Student: What surface does this minibinder cover on its target, a BON domain-containing protein from Actinomycetota?

The target sequence is MSNATWSVTGVLSDFIEDSRRAEMHVTVDDGVIVMYLRLDNSDTANSVLEAARNLAGERVTATGQIEPHTDAKLRSPYFLSPSTLVTA

The starting binder is SQETTDLLVEILGYLERAMEEDIAEKPDKPEVTARFIIQVLALVLTLKENSDAEEVREIIRRMAEIARRHLREHEVSEETRKKLERVIRLVLQ

Co-folded model of the target and the binder:
């Protein structure tokens, strides 16, 4: 209920459907940071994957909730698991 | 809310430990570790909006110091150094 949330806006790139991962290029101040998304780790994974397929290459907003279990192994850059992905 | 703050403290503590572990496990790959730290701090930048609690700010200050120490102790590319310095500045605002 009182879950902390995150939201990032950037260009969705390098969508790899078989591995269910993507990159976002996010502007921070006057630079660009690449953030990495796992697209199969939420209750809405099917709609997120469909959105990623349709929105690849476009500017999108990814949102999700902070959940301890989704961050249990941060040895991979793919630690953000959005629950929604929509046109920015 | 205090529930939101408590969850954020748990996640930030987890991320702080992940940073320390990556530094310790990859002493010969400081560029890779710096890029991981950048991604962690970019996430922290969006997460910190969920709470103004001093406990949250303290954890963020510790994470920033871990990142600064990495830059002091290791060589990274100029591009990576600039990006890391930028996210450090932003999370401390």
């Amino acid at each position: 209920m009182s879950n902390a949330t995150w939201s990032v806006t950037g260009v969705l790139s390098d969508f790899i459907e078989d591995s269910r991962r993507a990159e976002m290029h996010v502007t921070v101040d006057d630079g660009v940071i690449v953030m990495y998304l796992r697209l199969d780790n939420s209750d809405t994974a099917n709609s997120v994957l469909e959105a990623a397929r349709n929105l690849a290459g476009e500017r999108v907003t990814a949102t999700g909730q902070i959940e301890p279990h989704t961050d249990a192994k941060l040895r991979s850059p793919y630690f953000l698991s959005p629950s929604t992905l929509v046109t920015a | 809310s205090q529930e939101t703050t408590d969850l954020l403290v748990e996640i930030l503590g987890y991320l702080e430990r992940a940073m320390e572990e990556d530094i310790a496990e990859k002493p010969d790959k400081p560029e890779v570790t710096a890029r991981f730290i950048i991604q962690v701090l970019a996430l922290v930048l969006t997460l910190k909006e969920n709470s103004d609690a001093e406990e949250v700010r303290e954890i963020i200050r510790r994470m920033a110091e871990i990142a600064r120490r990495h830059l002091r102790e290791h060589e990274v590319s100029e591009e990576t150094r600039k990006k890391l310095e930028r996210v450090i500045r932003l999370v401390l605002q």

Tutor: It covers several largely hydrophobic strands and their neighboring loops, using its first, second and fourth helices. All structures and effects here are computed predictions rather than measurements.

Student: With the starting design as the current lead, true or false: the L7E/Y14Q variant would outperform it.

Tutor: False, it is predicted to underperform. Binder Leu7, in helix 1, rests on target Pro68, while binder Tyr14 grazes target Asp71 and Leu74. The variant cannot be placed reliably. Losing nonpolar surface against this loop may matter, but neither mutation is tested alone.

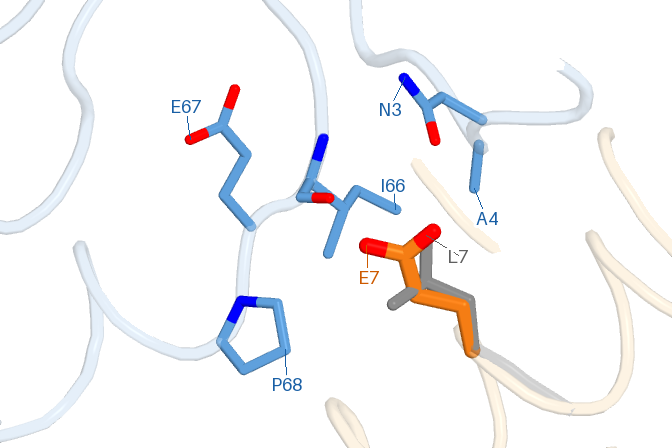
L7E laid onto the earlier pose near target Ile66 and Pro68, with the old side chain gray, the new one orange and target residues blue. Throughout, dashed lines are the polar contacts of just the one model drawn; the text counts only contacts that most of the models share.

Student: Would S1A likely compromise the binder's hold?

Tutor: Unlikely; the predicted hold stays about the same. Neither serine nor alanine at the binder's tip makes a lasting target contact. Binder Val87 gains packing against target Ile33, without evident benefit.

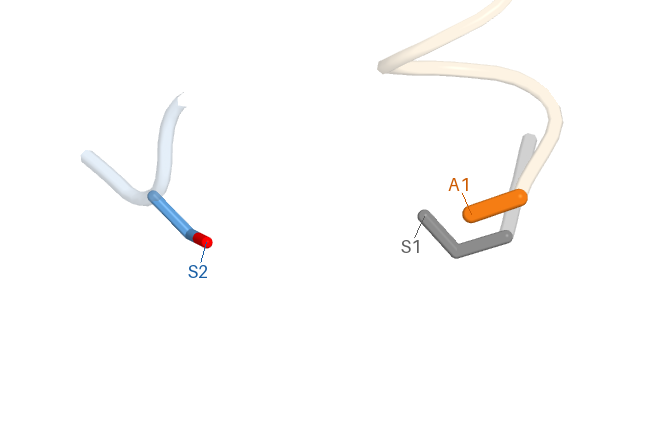
S1A with target Ser2.

Student: Explain what L90K does to binding.

Tutor: It impairs predicted binding. Binder Leu90, in helix 4, only brushes target Asp29. Lysine could in principle pair with that carboxylate, but the variant has no dependable pose, so the contacts don't explain the loss.

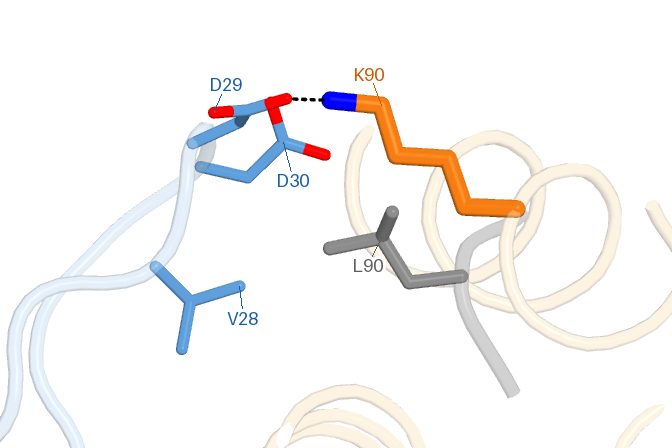
L90K with target Val28, Asp29 and Asp30.

Student: True or false: R86H would outperform the current lead.

Tutor: False, the two are predicted to tie. Binder Arg86 forms salt bridges with target Asp29 and Asp30, which a shorter, mostly neutral histidine would hardly reproduce. The variant's placement is uncertain, so the tie is weak evidence that those bridges are dispensable.

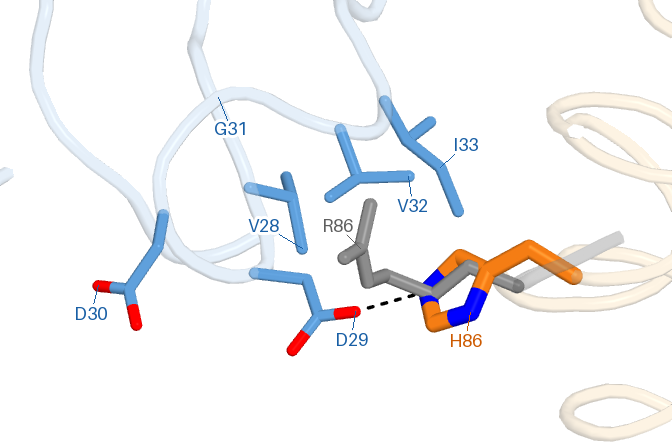
R86H with target Asp29, Asp30 and Ile33.

Student: Would T4N/I38S/V87M likely weaken the hold?

Tutor: Yes, a weaker hold is expected. Binder Thr4 lies against target Ala4, while binder Ile38 and Val87 have no consistent target partner. No clear pose emerges afterward. The mutations might disturb that small contact or the binder's own packing.

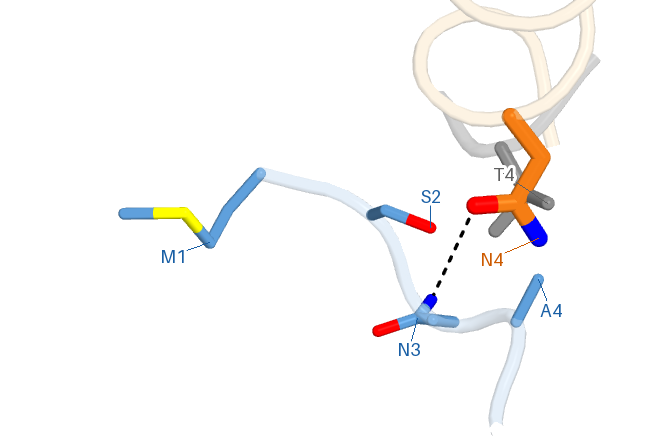
T4N with target Ser2, Asn3 and Ala4.

Student: What does L7F/Q39A/N50Y do to binding?

Tutor: It impairs modelled binding. In the current lead, binder Leu7 meets target Pro68 and binder Gln39 meets target Tyr36. Binder Asn50 touches target Ala4 and hydrogen-bonds to the backbone of target Thr5. The variant has no trustworthy pose; trimming one side chain while enlarging two may spoil the fit.

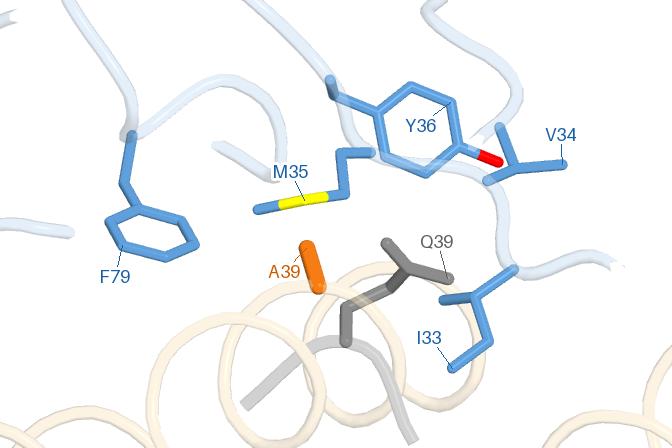
Q39A with target Met35 and Tyr36.

Student: True or false: L7F alone would beat the current lead.

Tutor: False, the prediction is a tie. The pose shifts, and the ring lies on target Ser2 and Ala4 instead of Pro68. Binder Ile11 picks up target Tyr78, and binder Lys83 picks up target Val32. The previous loss therefore probably involves Q39A, N50Y or the combination.

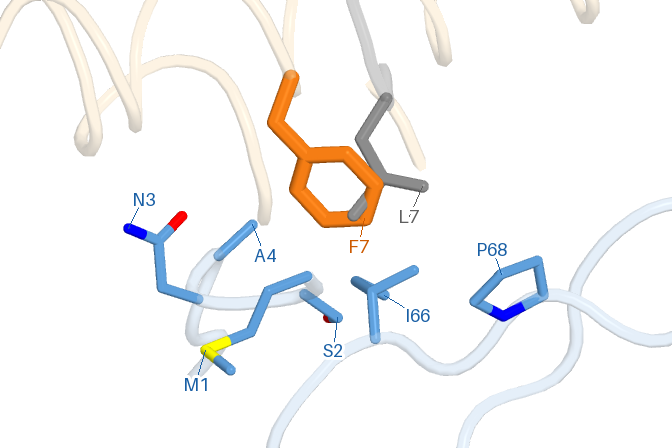
L7F with target Ser2, Ala4 and Pro68.

Student: Would L7K/E25A/F36K likely compromise the hold?

Tutor: Unlikely; the computed hold hardly changes. Binder residue 7 trades target Pro68 for Ala4, and binder residue 25 loses its salt bridge to target Arg75. Binder Phe36 skims target Ser76, and its lysine replacement only skims the same loop. Either these contacts contribute little here or the effects offset one another.

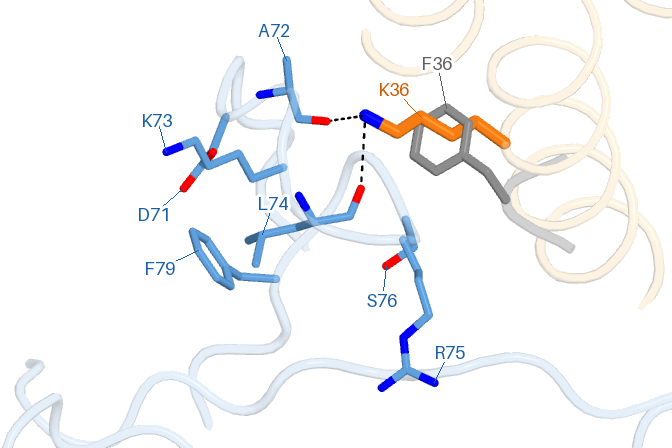
F36K with target Asp71, Leu74, Arg75 and Ser76.

Student: Explain what L45F/T46V/L90K does to binding.

Tutor: It enhances predicted binding and becomes the current lead. In helix 2, binder Leu45 scarcely reaches target Val28, whereas Phe45 sits against target Ile33. Binder Thr46 hydrogen-bonds to the backbone of target Ser7; valine, with a methyl replacing the hydroxyl, instead nestles against target Val8 and Met35. Binder Lys90 contacts target Ile33 and forms a salt bridge with target Asp29, which binder Arg86 gives up.

Nonpolar side chains plausibly suit these strands better. Since L90K alone is unfavorable, its effect seems to depend on its neighbors, and no single mutation can take the credit.

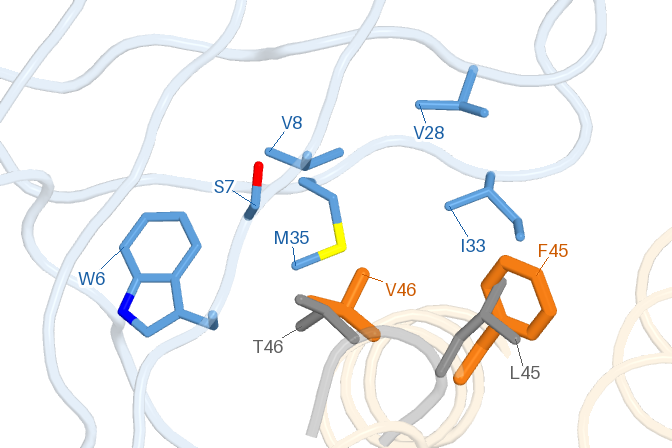
T46V and L45F with target Val8, Ile33 and Met35.

Student: True or false: L7Y/Y14L/A42L would outperform this new lead.

Tutor: False, it is predicted to do far worse, with no reliable pose. Beforehand, binder Leu7 touches target Ile66 and Pro68, binder Tyr14 hydrogen-bonds to target His69, and binder Ala42 sits against target Ile33. Leucine cannot keep that hydrogen bond, and the added bulk at 7 and 42 may crowd the interface.

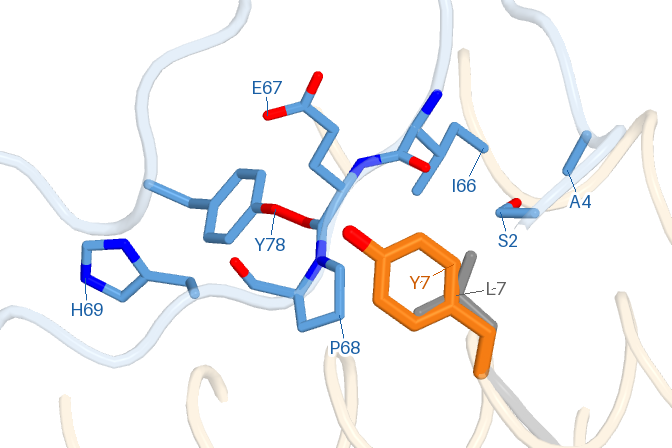
L7Y laid onto the earlier pose, with target Ile66, Pro68 and His69.

Student: Would K26W/A42I/V46Y likely loosen the hold?

Tutor: Yes, the predicted loss is large. Replacing binder Lys26 removes a like charge near target Arg75, yet the variant finds no convincing placement. Binder Ala42 already meets target Ile33, and binder Val46 meets target Val8 and Met35, so much larger side chains may not fit against the strands.

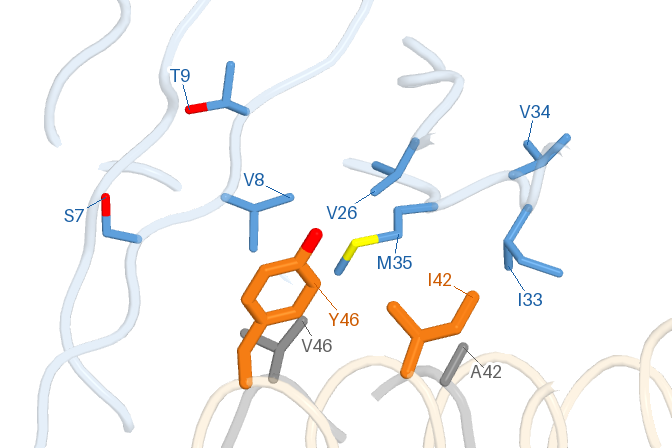
V46Y and A42I with target Val8, Ile33 and Met35.

Student: What does E3R do to binding?

Tutor: It severely impairs computed binding and leaves the pose unresolved. Binder Glu3 makes only glancing contact with target Ser2, which doesn't explain so large an effect. Reversing the charge might destabilize the start of helix 1, where acidic residues are generally favorable.

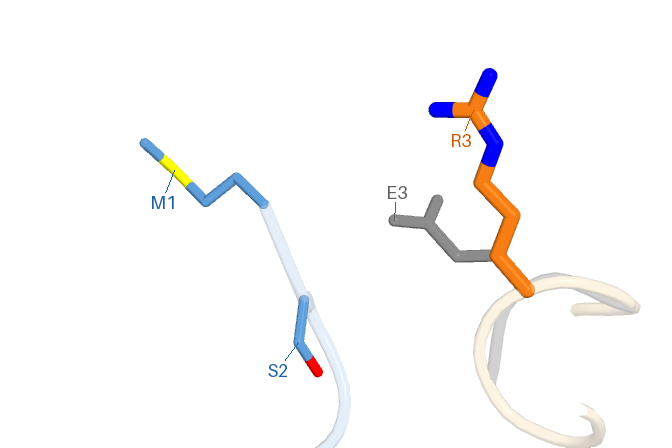
E3R laid onto the earlier pose, with target Met1 and Ser2.

Student: True or false: Q39N/N50I would outperform the current lead.

Tutor: True, it is predicted to bind better, and both mutations carry forward. Binder residue 50 exchanges its hydrogen bond to the target's Thr5 backbone for packing against target Ala4, Thr5, Trp6 and Ile66. Binder Gln39 lies on target Tyr36 and Pro77, whereas the shorter asparagine just grazes Tyr36. Binder Leu47 also leaves target Ile66. Isoleucine covering a nonpolar patch is the likelier source of the gain, though it isn't tested separately.

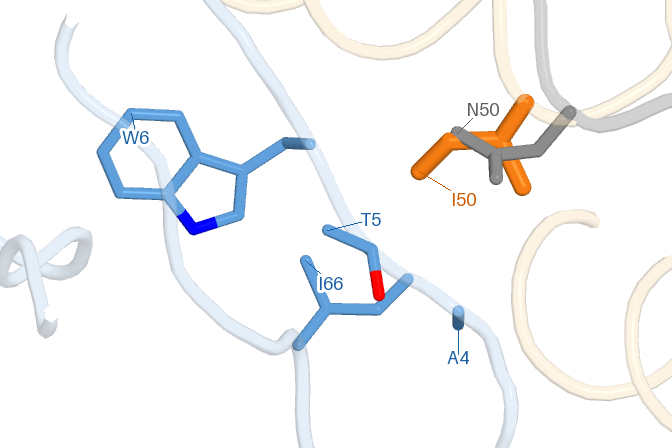
N50I with target Ala4, Thr5, Trp6 and Ile66.

Student: Would L7F/K90N likely compromise the hold?

Tutor: Yes, the modelled hold weakens. Binder Phe7 keeps leucine's partners, target Ile66 and Pro68. Binder Asn90 touches target Ile33 but offers target Asp29 a hydrogen bond in place of a salt bridge. Losing the charge pair may be the cost, although the earlier L7F tie comes from a different background.

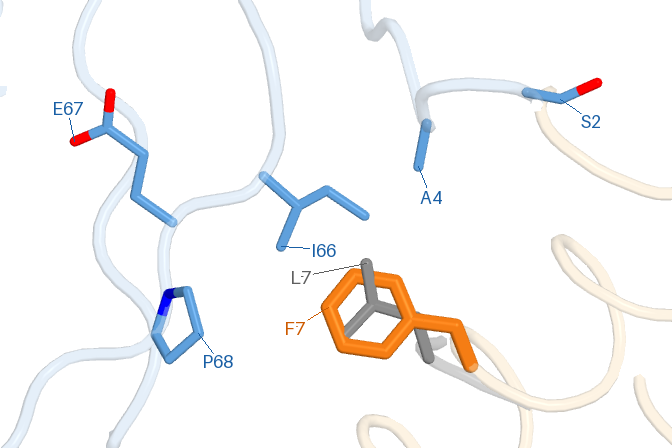
L7F with target Ile66 and Pro68.

Student: Explain what A42V/L43F does to binding.

Tutor: It reduces predicted binding. Binder Val42 reaches target Met35 as well as Ile33. Binder residue 43 keeps target Met35 and Leu80 while exchanging Phe79 for Pro77 and Tyr78, and binder Leu47 gains target Trp6. However, binder Val87 and Lys90 lose their packing against target Ile33 and Asp29, respectively. Extra bulk on helix 2 may ease helix 4 away.

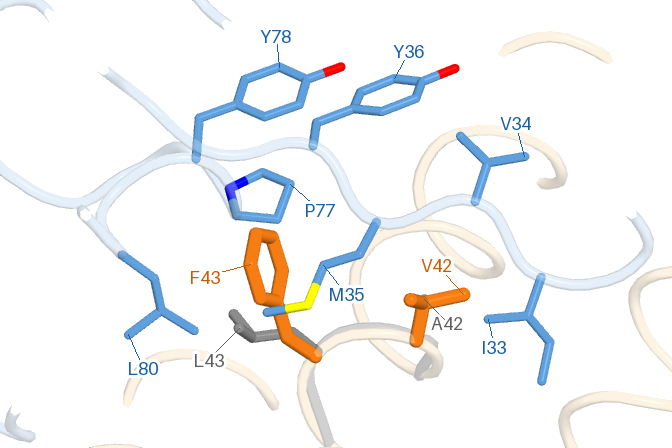
L43F and A42V with target Ile33, Met35, Tyr78 and Leu80.

Student: True or false: L15F would bind better than the current lead.

Tutor: False, a tie is expected, so leucine stays. Binder Leu15 touches target Leu74; phenylalanine adds target Pro77 and Phe79, while binder Leu47 gains target Trp6. Broader contact with this loop brings no clear advantage.

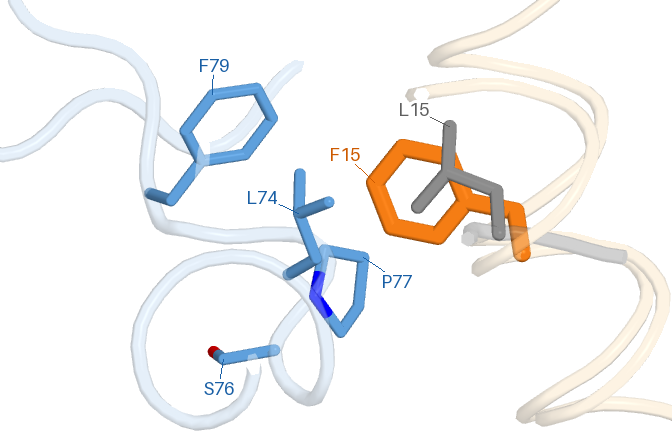
L15F with target Leu74, Pro77 and Phe79.

Student: Would L7I likely compromise the hold?

Tutor: Unlikely; the predicted hold tightens greatly, making this the current lead. Binder Ile7 meets the same target residues as leucine, Ile66 and Pro68. Elsewhere, binder Glu10 gains target Pro68, and binder Phe36 and Asn39 gain target Tyr78, while binder Arg86 and Lys90 lose packing against target Val32 and Asp29, respectively. Isoleucine branches closer to the backbone, which may let the helices settle better against the loops.

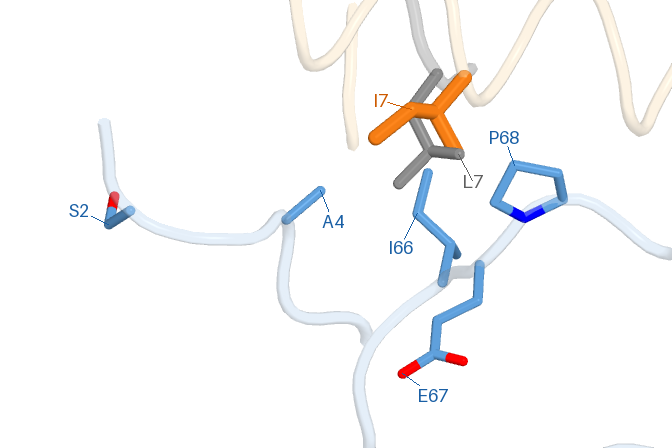
L7I with target Ala4, Ile66 and Pro68.

Student: What does L43M/F45K do to binding?

Tutor: It sharply impairs predicted binding, and no credible pose remains. Binder Leu43 lies against target Tyr78 and Leu80, and binder Phe45 covers target Ile33 and Met35. Placing a charge on that hydrophobic patch is probably costly, though the more flexible methionine may contribute.

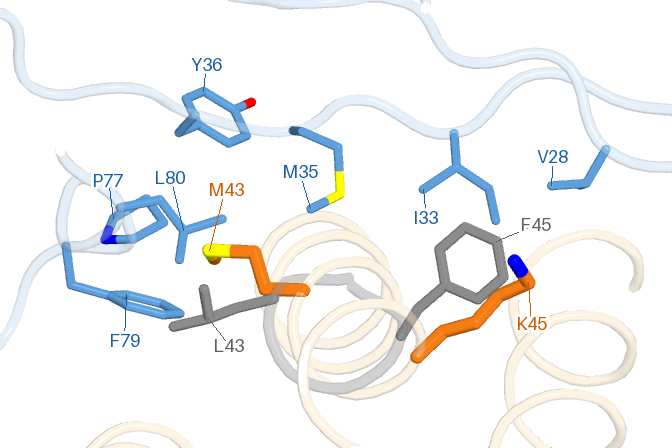
L43M and F45K with target Ile33, Met35 and Leu80.

Student: Which design ranks best overall?

Tutor: The one carrying L7I/Q39N/L45F/T46V/N50I/L90K. It is predicted to bind far better than the start, with a confidently modelled interface.

Its sequence is SQETTDILVEILGYLERAMEEDIAEKPDKPEVTARFIINVLALVFVLKEISDAEEVREIIRRMAEIARRHLREHEVSEETRKKLERVIRKVLQ

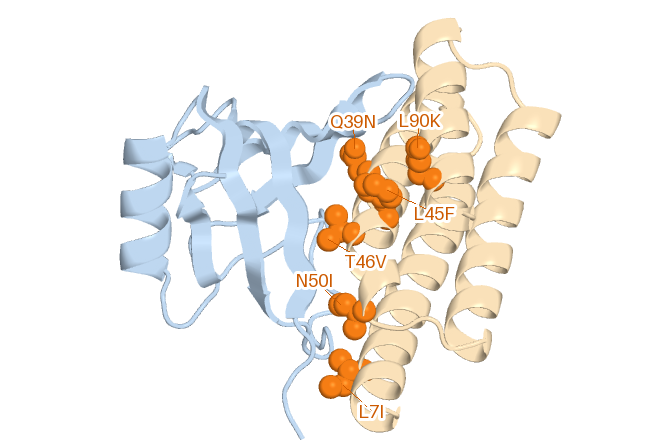
The final complex, with the target pale blue, the binder pale orange and side chains that differ from the start as orange spheres.

Student: So what does this target want from a binder?

Tutor: The predictions favor a hydrophobic helix 2 at the center: binder Phe45 on target Ile33 and Met35, binder Val46 on target Trp6, Val8, Met35 and Leu80, and binder Ile50 on target Ala4, Trp6 and Ile66. Binder Phe36, Asn39 and Leu43 gather around target Tyr78. On one flank, they favor isoleucine at binder position 7 against target Ile66 and Pro68, the only gain traced to a single mutation. On the other, binder Arg86, Arg89 and Lys90 supply positive charge to target Asp29 and Asp30, though that lysine is favored only alongside the helix 2 mutations.

They disfavor arginine at binder position 3, along with combinations that enlarge binder Ala42, put tyrosine at 46 or lysine at 45, replace Tyr14, or remove the charge of Lys90. Above all, they favor nonpolar side chains of the right shape over ones that simply touch more of the target.